Researcher: The target is the Roadblock/LAMTOR2 domain-containing protein from Archaea.
Target sequence: MSELSAVKSALDRIEAMEHVTDAALISRGGMFVMGSTPAEAHRETFSAMCAIILGAGQTVTADMRDRMERVKVMMGEKDLILMGAGPKYLVAVTSDSGVDEDKLDLEARDLTDRIESVL
Starting binder sequence: MTAREIFDELLMLIQENGAKGFKLDAKYMLKVALGIEKGDEEEVEKVMKEFLKELRKYFYDDNKEMRELYEELKKLLEEEDN

Modelled complex:
């Protein structure tokens, strides 16, 4: 079994979660890797902006000597949730407020484990 | 590695340098993404060259991996000019 297909399968599970509309794997350098981005968004700019947002959060929380778990941008009808996926990647999830965040955390950890087994 | 992949690795390497690293990262992540979105290969190359100049000025001596990636990207960008 391809290790890359295991990563895609894990990301597909996140995308398939109830209340989730998009899930994207993005490098911490802002490069889109795989998954889906909101139809309204330009994929490359969306990916770069997600990495910028996460990086700002990590910069601020490191100065406060605390660990950042996720960044959540709450919009009128959607939430954008950004989570680290190991040292080189992040996952960007678009959802509504009903998403099961505990399950999302577990699925993001599984995705991270799969990414690290490939690299 | 492609030029884009090397550029991406360099961006990730400087993230450990706090706000100074973040400032450079954010600027060049956005500039390169805009160039790619427009399909403007010359602008993308120009942005990457600008990034290398700033990287060399502030971060070049940080570690061996950064120096090696810097030199490889510089080489690839010069080959595309020819």
């Amino acid at each position: 079994m391809s290790e890359l297909s295991a990563v895609k399968s894990a990301l597909d599970r996140i995308e398939a979660m109830e209340h989730v509309t998009d899930a994207a794997l993005i490098s911490r350098g802002g490069m889109f890797v795989m998954g889906s981005t909101p139809a309204e968004a330009h994929r490359e700019t969306f990916s770069a902006m997600c990495a910028i947002i996460l990086g700002a959060g990590q910069t601020v929380t490191a100065d406060m000597r605390d660990r950042m778990e996720r960044v959540k941008v709450m919009m009128g009808e959607k939430d954008l949730i950004l989570m680290g996926a190991g040292p080189k990647y992040l996952v960007a999830v678009t959802s509504d407020s009903g998403v099961d965040e505990d399950k999302l955390d577990l699925e993001a950890r599984d995705l991270t484990d799969r990414i690290e087994s490939v690299l | 590695m492609t030029a884009r992949e090397i550029f991406d690795e360099l961006l990730m390497l400087i993230q450990e340098n706090g706000a100074k690293g973040f400032k450079l990262d954010a600027k060049y992540m956005l500039k390169v993404a805009l160039g790619i979105e427009k399909g403007d290969e010359e602008e993308v190359e120009k942005v990457m060259k600008e990034f290398l100049k700033e990287l060399r000025k502030y971060f070049y001596d940080d570690n061996k991996e950064m120096r090696e990636l810097y030199e490889e990207l510089k080489k690839l960008l010069e080959e595309e000019d020819n």
Every structure and every binding effect discussed here is calculated, not measured. The first mutant is E37D, on binder helix 2. It keeps the negative charge but shortens the side chain. What happens?

Modeller: E37D is predicted to diminish binding strongly, so the working design stays as it is. There, binder Glu37 packs on target His42 and hydrogen-bonds to target His42 and Thr45. With Asp37, the model finds no placement it can trust. The shorter reach may matter, but without a reliable pose the contacts can't show it.

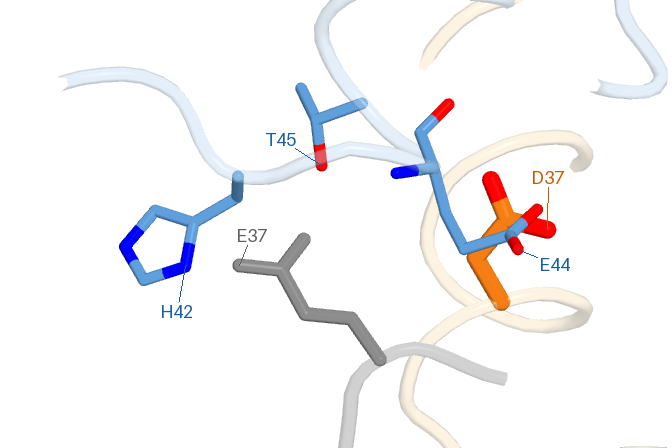
Close-up of E37D laid onto the earlier design's pose, with the old side chain in gray, the new one in orange and target His42, Glu44 and Thr45 in blue. Dashes in these pictures mark polar contacts in a single prediction; only those that persist from model to model count as bonds in the text.

Researcher: Next is R4T, on helix 1, which trades a long, charged side chain for a small, polar one.

Modeller: This mutant is predicted to diminish binding, though less severely than E37D, and Arg4 stays. In the working design, binder Arg4 lies against target Met31, in a loop. The Thr4 version has no dependable pose. Threonine is probably too small to cover Met31 as arginine does.

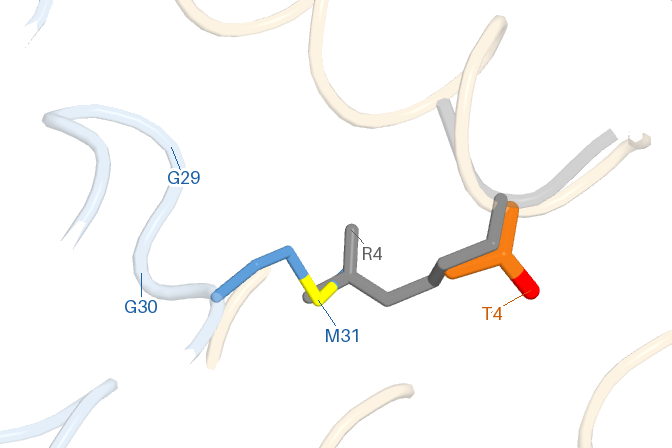
Close-up of R4T, with target Gly29, Gly30 and Met31.

Researcher: What about D8E, also on helix 1? The charge is the same, and the side chain is one carbon longer.

Modeller: Binding is predicted to be strongly diminished, so Asp8 is kept. Binder Asp8 hydrogen-bonds to target Ser27, on a strand, and packs on target Gly29 and Met31. Glu8 leaves the model without a credible arrangement. Since the charge is unchanged, the extra length is the likely problem.

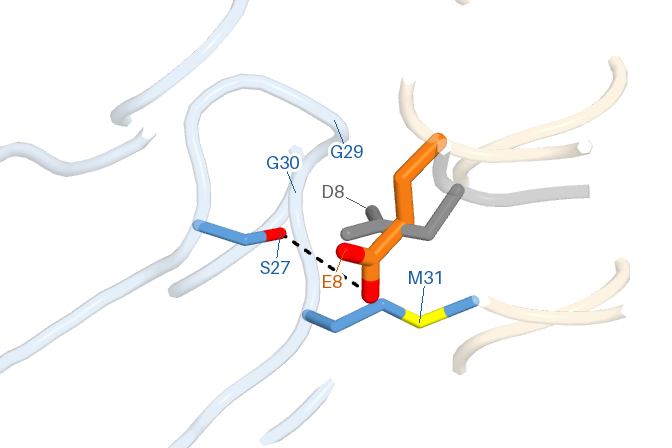
Close-up of D8E, with target Ser27, Gly29, Gly30 and Met31.

Researcher: K23A removes a positive charge and most of a side chain from helix 2. Does that change anything?

Modeller: K23A is predicted to boost binding, and the working design now carries Ala23. Neither Lys23 nor Ala23 holds a steady target contact. The differences lie elsewhere: binder Met29 now reaches target Ala51, and binder Ala33 and Leu34 both pack on target Thr45, while Glu37 loses its hydrogen bond to Thr45. Why a mutation at position 23 would bring this about isn't clear from the contacts.

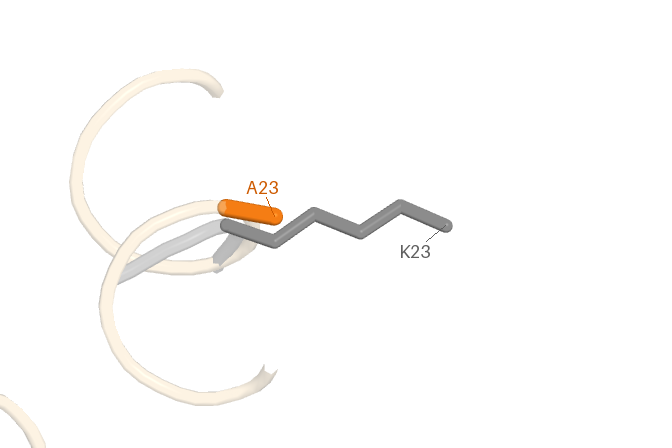
Close-up of K23A, where no target residue is close enough to be drawn.

Researcher: Now a triple mutant, E9R/L11Y/E37Q. It reverses a charge, adds an aromatic ring and neutralizes an acid.

Modeller: The combination is predicted to diminish binding strongly, and none of it is kept. In the working design, binder Glu9 forms a salt bridge with target Lys88, and Leu11 packs on target Gly29. Glu37 packs on target His42 and Glu44 and hydrogen-bonds to the backbone of Glu44. The mutant has no pose worth trusting. Arg9 would put like charges together at Lys88, a plausible cause, but the three mutations aren't separated.

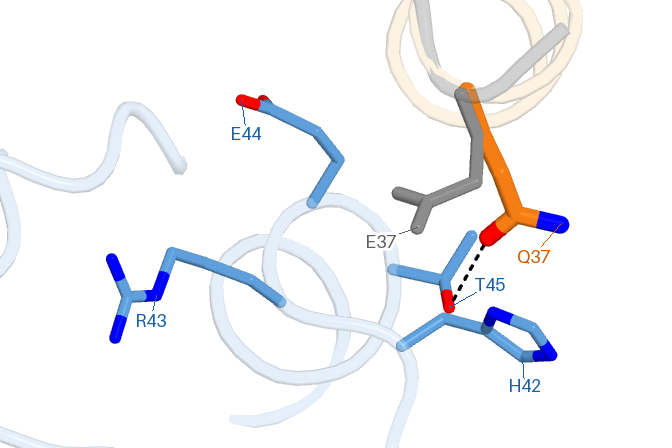
Close-up of E37Q, with target His42, Arg43, Glu44 and Thr45.

Researcher: How does E37D fare on its own in the working design, now that position 23 is alanine?

Modeller: It is again predicted to diminish binding strongly, so Glu37 remains. The working design's contacts from Glu37 to target His42 and Glu44 have no reliable counterpart, because the Asp37 model doesn't settle. As before, the contacts give no firm reason.

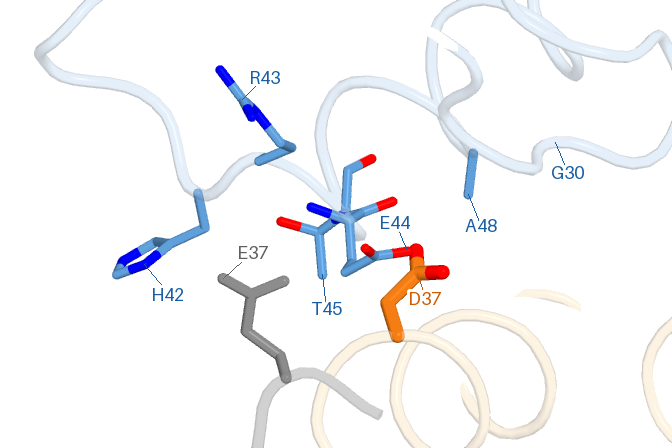
Close-up of E37D laid onto the earlier design's pose, with target Gly30, His42, Arg43, Glu44, Thr45 and Ala48.

Researcher: And F7Y/M12I/L34I/E37D? Two of these are on helix 1 and two on helix 2.

Modeller: This mutant is predicted to boost binding, and all four mutations are carried forward. Binder Tyr7 now packs on target Met31, where Phe7 had no steady contact. Ile12 keeps Met12's packing on target Arg28 and Lys88. Asp37 packs on target His42 and Glu44, and hydrogen-bonds to Thr45 and to the backbone of Glu44 and Thr45. On the other side of the ledger, Ile34 only grazes Thr45, and Ala33 loses it. Asp37 evidently depends on its surroundings, but which partner makes it acceptable is unresolved.

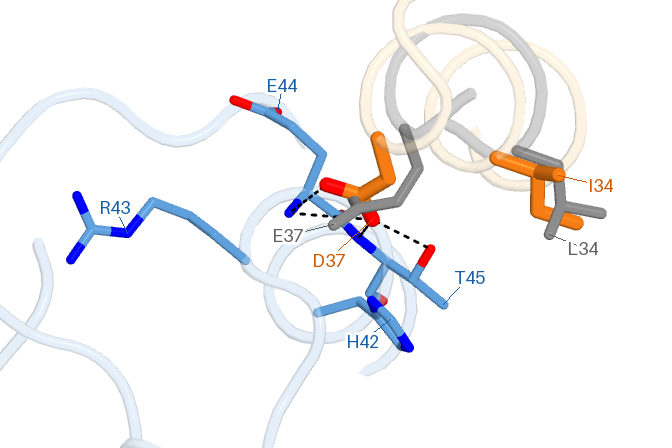
Close-up of E37D and L34I, with target His42, Arg43, Glu44 and Thr45.

Researcher: L30P/G35A/E45F puts a proline into helix 2 and a large aromatic on helix 3. What is the prediction?

Modeller: It is predicted to boost binding, so Pro30, Ala35 and Phe45 join the working design. Binder Pro30 keeps Leu30's packing on target Met49 and adds Ile52, both nonpolar helix residues. Positions 35 and 45 make no steady target contact before or after. Met29 gains target Ala48, while Ala26 loses Ile52. The added nonpolar contact at Pro30 may help, though no single mutation can be credited.

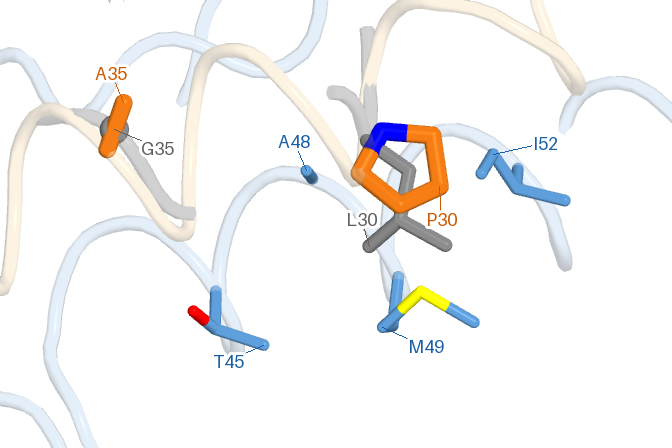
Close-up of L30P and G35A, with target Thr45, Ala48, Met49 and Ile52.

Researcher: Then R4M/A26L/A33P/I36T, with one mutation on helix 1 and three on helix 2.

Modeller: Binding is predicted to be strongly diminished, and the working design is unchanged. That is despite several contacts holding or growing: Met4 still packs on target Met31, Leu26 on Ile52, Pro33 on Glu44 and Ala48, and Thr36 on Glu44. Binder Met29 also gains target Gly30, and Ile34 packs on Thr45. However, binder Phe22 loses target Ile52 and Gly55, and Ile12 loses Lys88. Those losses may outweigh the gains, but the mutations responsible can't be singled out.

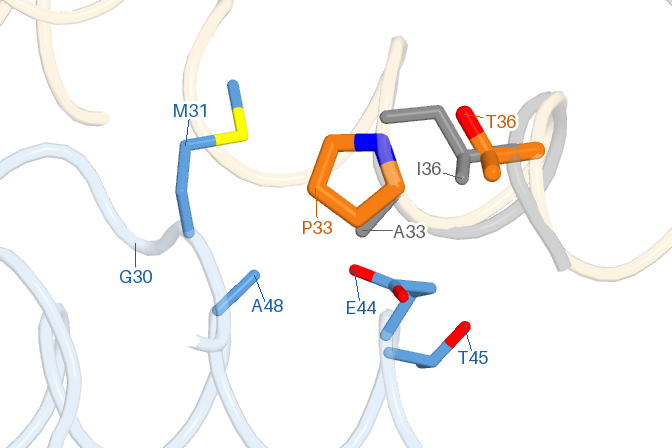
Close-up of A33P and I36T, with target Gly30, Met31, Glu44, Thr45 and Ala48.

Researcher: What does R4K/I12T do? Lysine keeps the positive charge, while threonine is smaller and more polar than isoleucine.

Modeller: The pair is predicted to diminish binding strongly, so Arg4 and Ile12 stay. Binder Lys4 still packs on target Met31. Thr12 holds on to target Lys88 but gives up Arg28. Its smaller nonpolar surface is a reasonable suspect, although the two mutations come together.

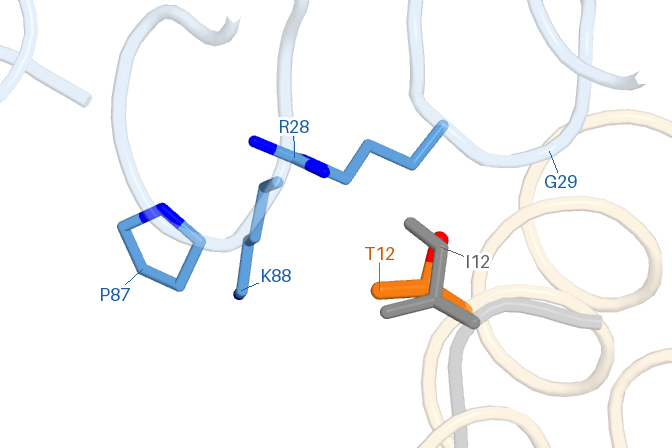
Close-up of I12T, with target Arg28, Gly29, Pro87 and Lys88.

Researcher: E9D/L11E/I34K alters charge or length at three positions. How does it compare?

Modeller: This mutant is predicted to diminish binding strongly, and nothing carries over. Asp9 only skims target Lys88, so the salt bridge made by binder Glu9 is gone. Glu11 hardly meets target Gly29, on which Leu11 packs. Lys34 does pack on target Thr45, more firmly than Ile34. The lost salt bridge probably costs something, but its share is unknown.

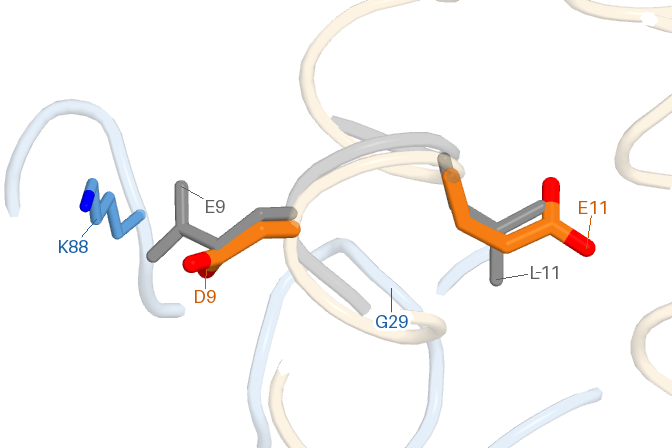
Close-up of E9D and L11E, with target Gly29 and Lys88.

Researcher: And L11I/I12S/I34A?

Modeller: Binding is again predicted to be strongly diminished, with the working design kept as it was. Ile11 packs on target Gly29 just as Leu11 does, and Ala34 makes the same faint contact with Thr45 as Ile34. The clear change is at position 12: Ser12 has no steady contact, whereas Ile12 packs on target Arg28 and Lys88. Binder Met29 also loses target Ala48 and Ala51. Serine is likely too small and polar for this spot, though the trio leaves that unproven.

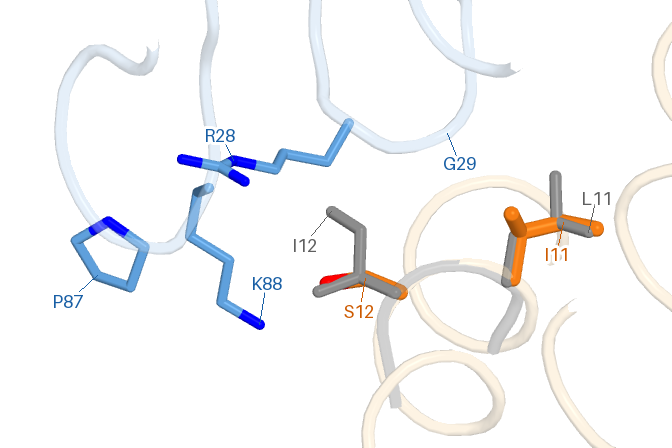
Close-up of I12S and L11I, with target Arg28, Gly29, Pro87 and Lys88.

Researcher: L24V/D25S trims one nonpolar side chain and removes a negative charge, both on helix 2. What follows?

Modeller: The double mutant is predicted to boost binding, and Val24 and Ser25 enter the working design. Neither position has a steady target contact before or after. Binder Ala26 regains target Ile52, but Met29 gives up Ala48 and Ala51. The contacts therefore don't account for the improvement.

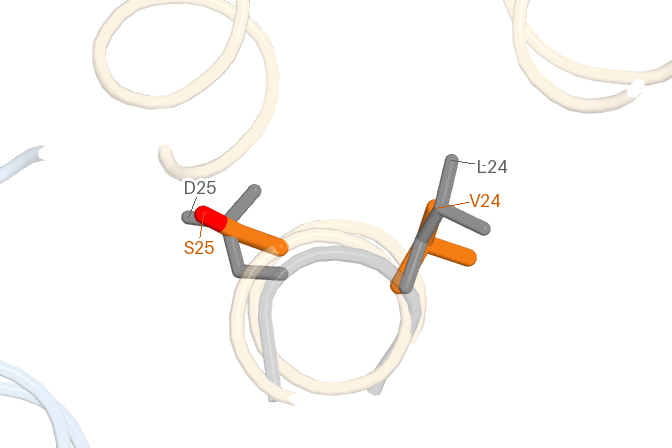
Close-up of L24V and D25S, where no target residue is close enough to be drawn.

Researcher: Now I12E/S25N/M29A/I34F, a mix of new charge, lost bulk and added bulk.

Modeller: It is predicted to diminish binding strongly, so the working design keeps its residues. Glu12 packs on target Arg28 but no longer on Lys88. Asn25 makes only light contact with Arg28, Gly29 and Ile52. Ala29 lightly touches target Gly29 and Ala48, where Met29 packs on Gly29 and Ile52. Phe34 gets no closer to Thr45, and Tyr7 loses Met31. Alanine's small size at position 29 probably hurts, but the effect isn't isolated.

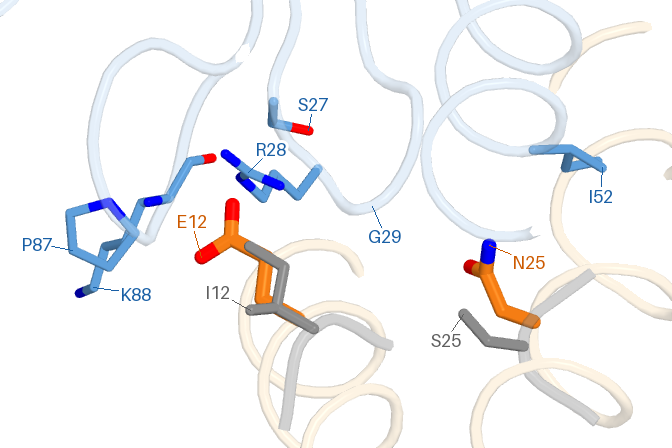
Close-up of I12E and S25N, with target Ser27, Arg28, Gly29, Ile52, Pro87 and Lys88.

Researcher: What about I12L/Q15E/F22A/M29I?

Modeller: That mutant is predicted to diminish binding strongly, and all four mutations are dropped. The working design has binder Gln15 hydrogen-bonding to the backbone of target Arg28, Phe22 packing on Ile52, Gly55 and Ala56, and Met29 packing on Gly29 and Ile52. None of this can be traced in the mutant, whose pose is unreliable. Losing the large aromatic Phe22 is a likely contributor, not a demonstrated one.

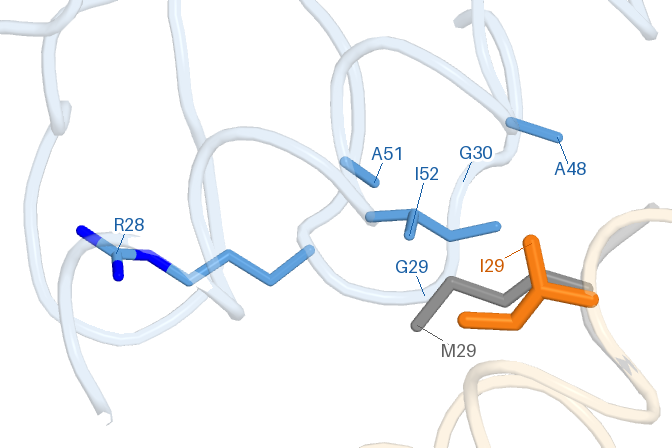
Close-up of M29I, with target Arg28, Gly29, Gly30, Ala48, Ala51 and Ile52.

Researcher: R4Y/L11I puts an aromatic at position 4 and reshapes a nonpolar side chain at position 11. Where does that lead?

Modeller: R4Y/L11I is predicted to boost binding, and both mutations are kept. Binder Tyr4 packs on target Met31, which Arg4 only brushes in the preceding model. Ile11 maintains the packing on target Gly29, and Met29 regains Ala51. Tyrosine's broad aromatic face plausibly suits Met31, though L11I arrives with it.

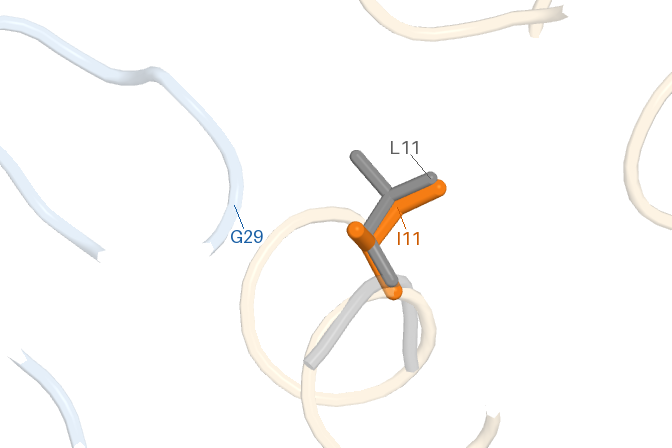
Close-up of L11I, with target Gly29.

Researcher: Which design ends up best overall?

Modeller: The working design after R4Y/L11I does. It is predicted to boost binding strongly relative to the start, and its modelled interface is confident.
Final binder sequence: MTAYEIYDELIILIQENGAKGFAVSAKYMPKVAIAIDKGDEEEVFKVMKEFLKELRKYFYDDNKEMRELYEELKKLLEEEDN

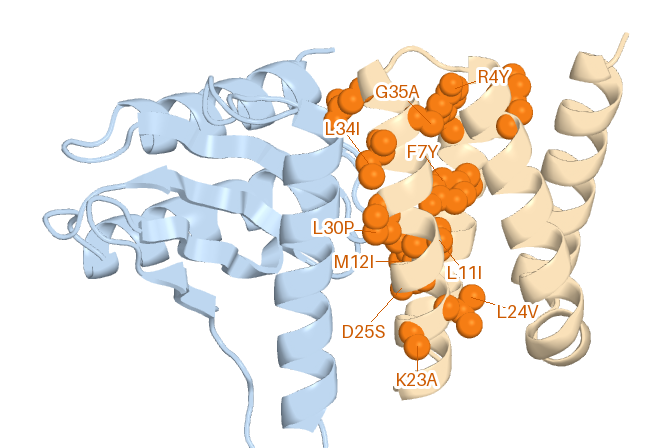
The whole final complex, with the target in pale blue, the binder in pale orange and the side chains that differ from the start as orange spheres.

Researcher: So what does this target want from a binder?

Modeller: The predictions favor two helices with distinct jobs. On helix 1, Tyr4 and Tyr7 cover target Met31, and Asp8 reaches Ser27. Asp8 looks exacting, since D8E alone fares far worse. Glu9 supplies a negative charge for Lys88, Ile11 a nonpolar contact at Gly29, and Ile12 a nonpolar side chain beside Arg28 and Lys88. Gln15 hydrogen-bonds to the Arg28 backbone.

On helix 2, Phe22, Ala26, Met29 and Pro30 form a nonpolar patch over the target helix residues from Ala51 to Ala56, with Met49 alongside. Ala33 and Ile36 pack near Glu44, and an acid at position 37 serves His42, Glu44 and Thr45. Asp37 needs the right context: alone it is unfavorable twice, yet it is accepted together with F7Y/M12I/L34I.

The predictions advise against small Thr4, and probably against positive charge at position 9, polar replacements at 12, or lost bulk at 22 and 29. Those last cautions come from combined mutations, so they are leads, not rules. Finally, contacts alone are an incomplete guide: K23A helps without touching the target, while R4M/A26L/A33P/I36T gains contacts and still falls well behind.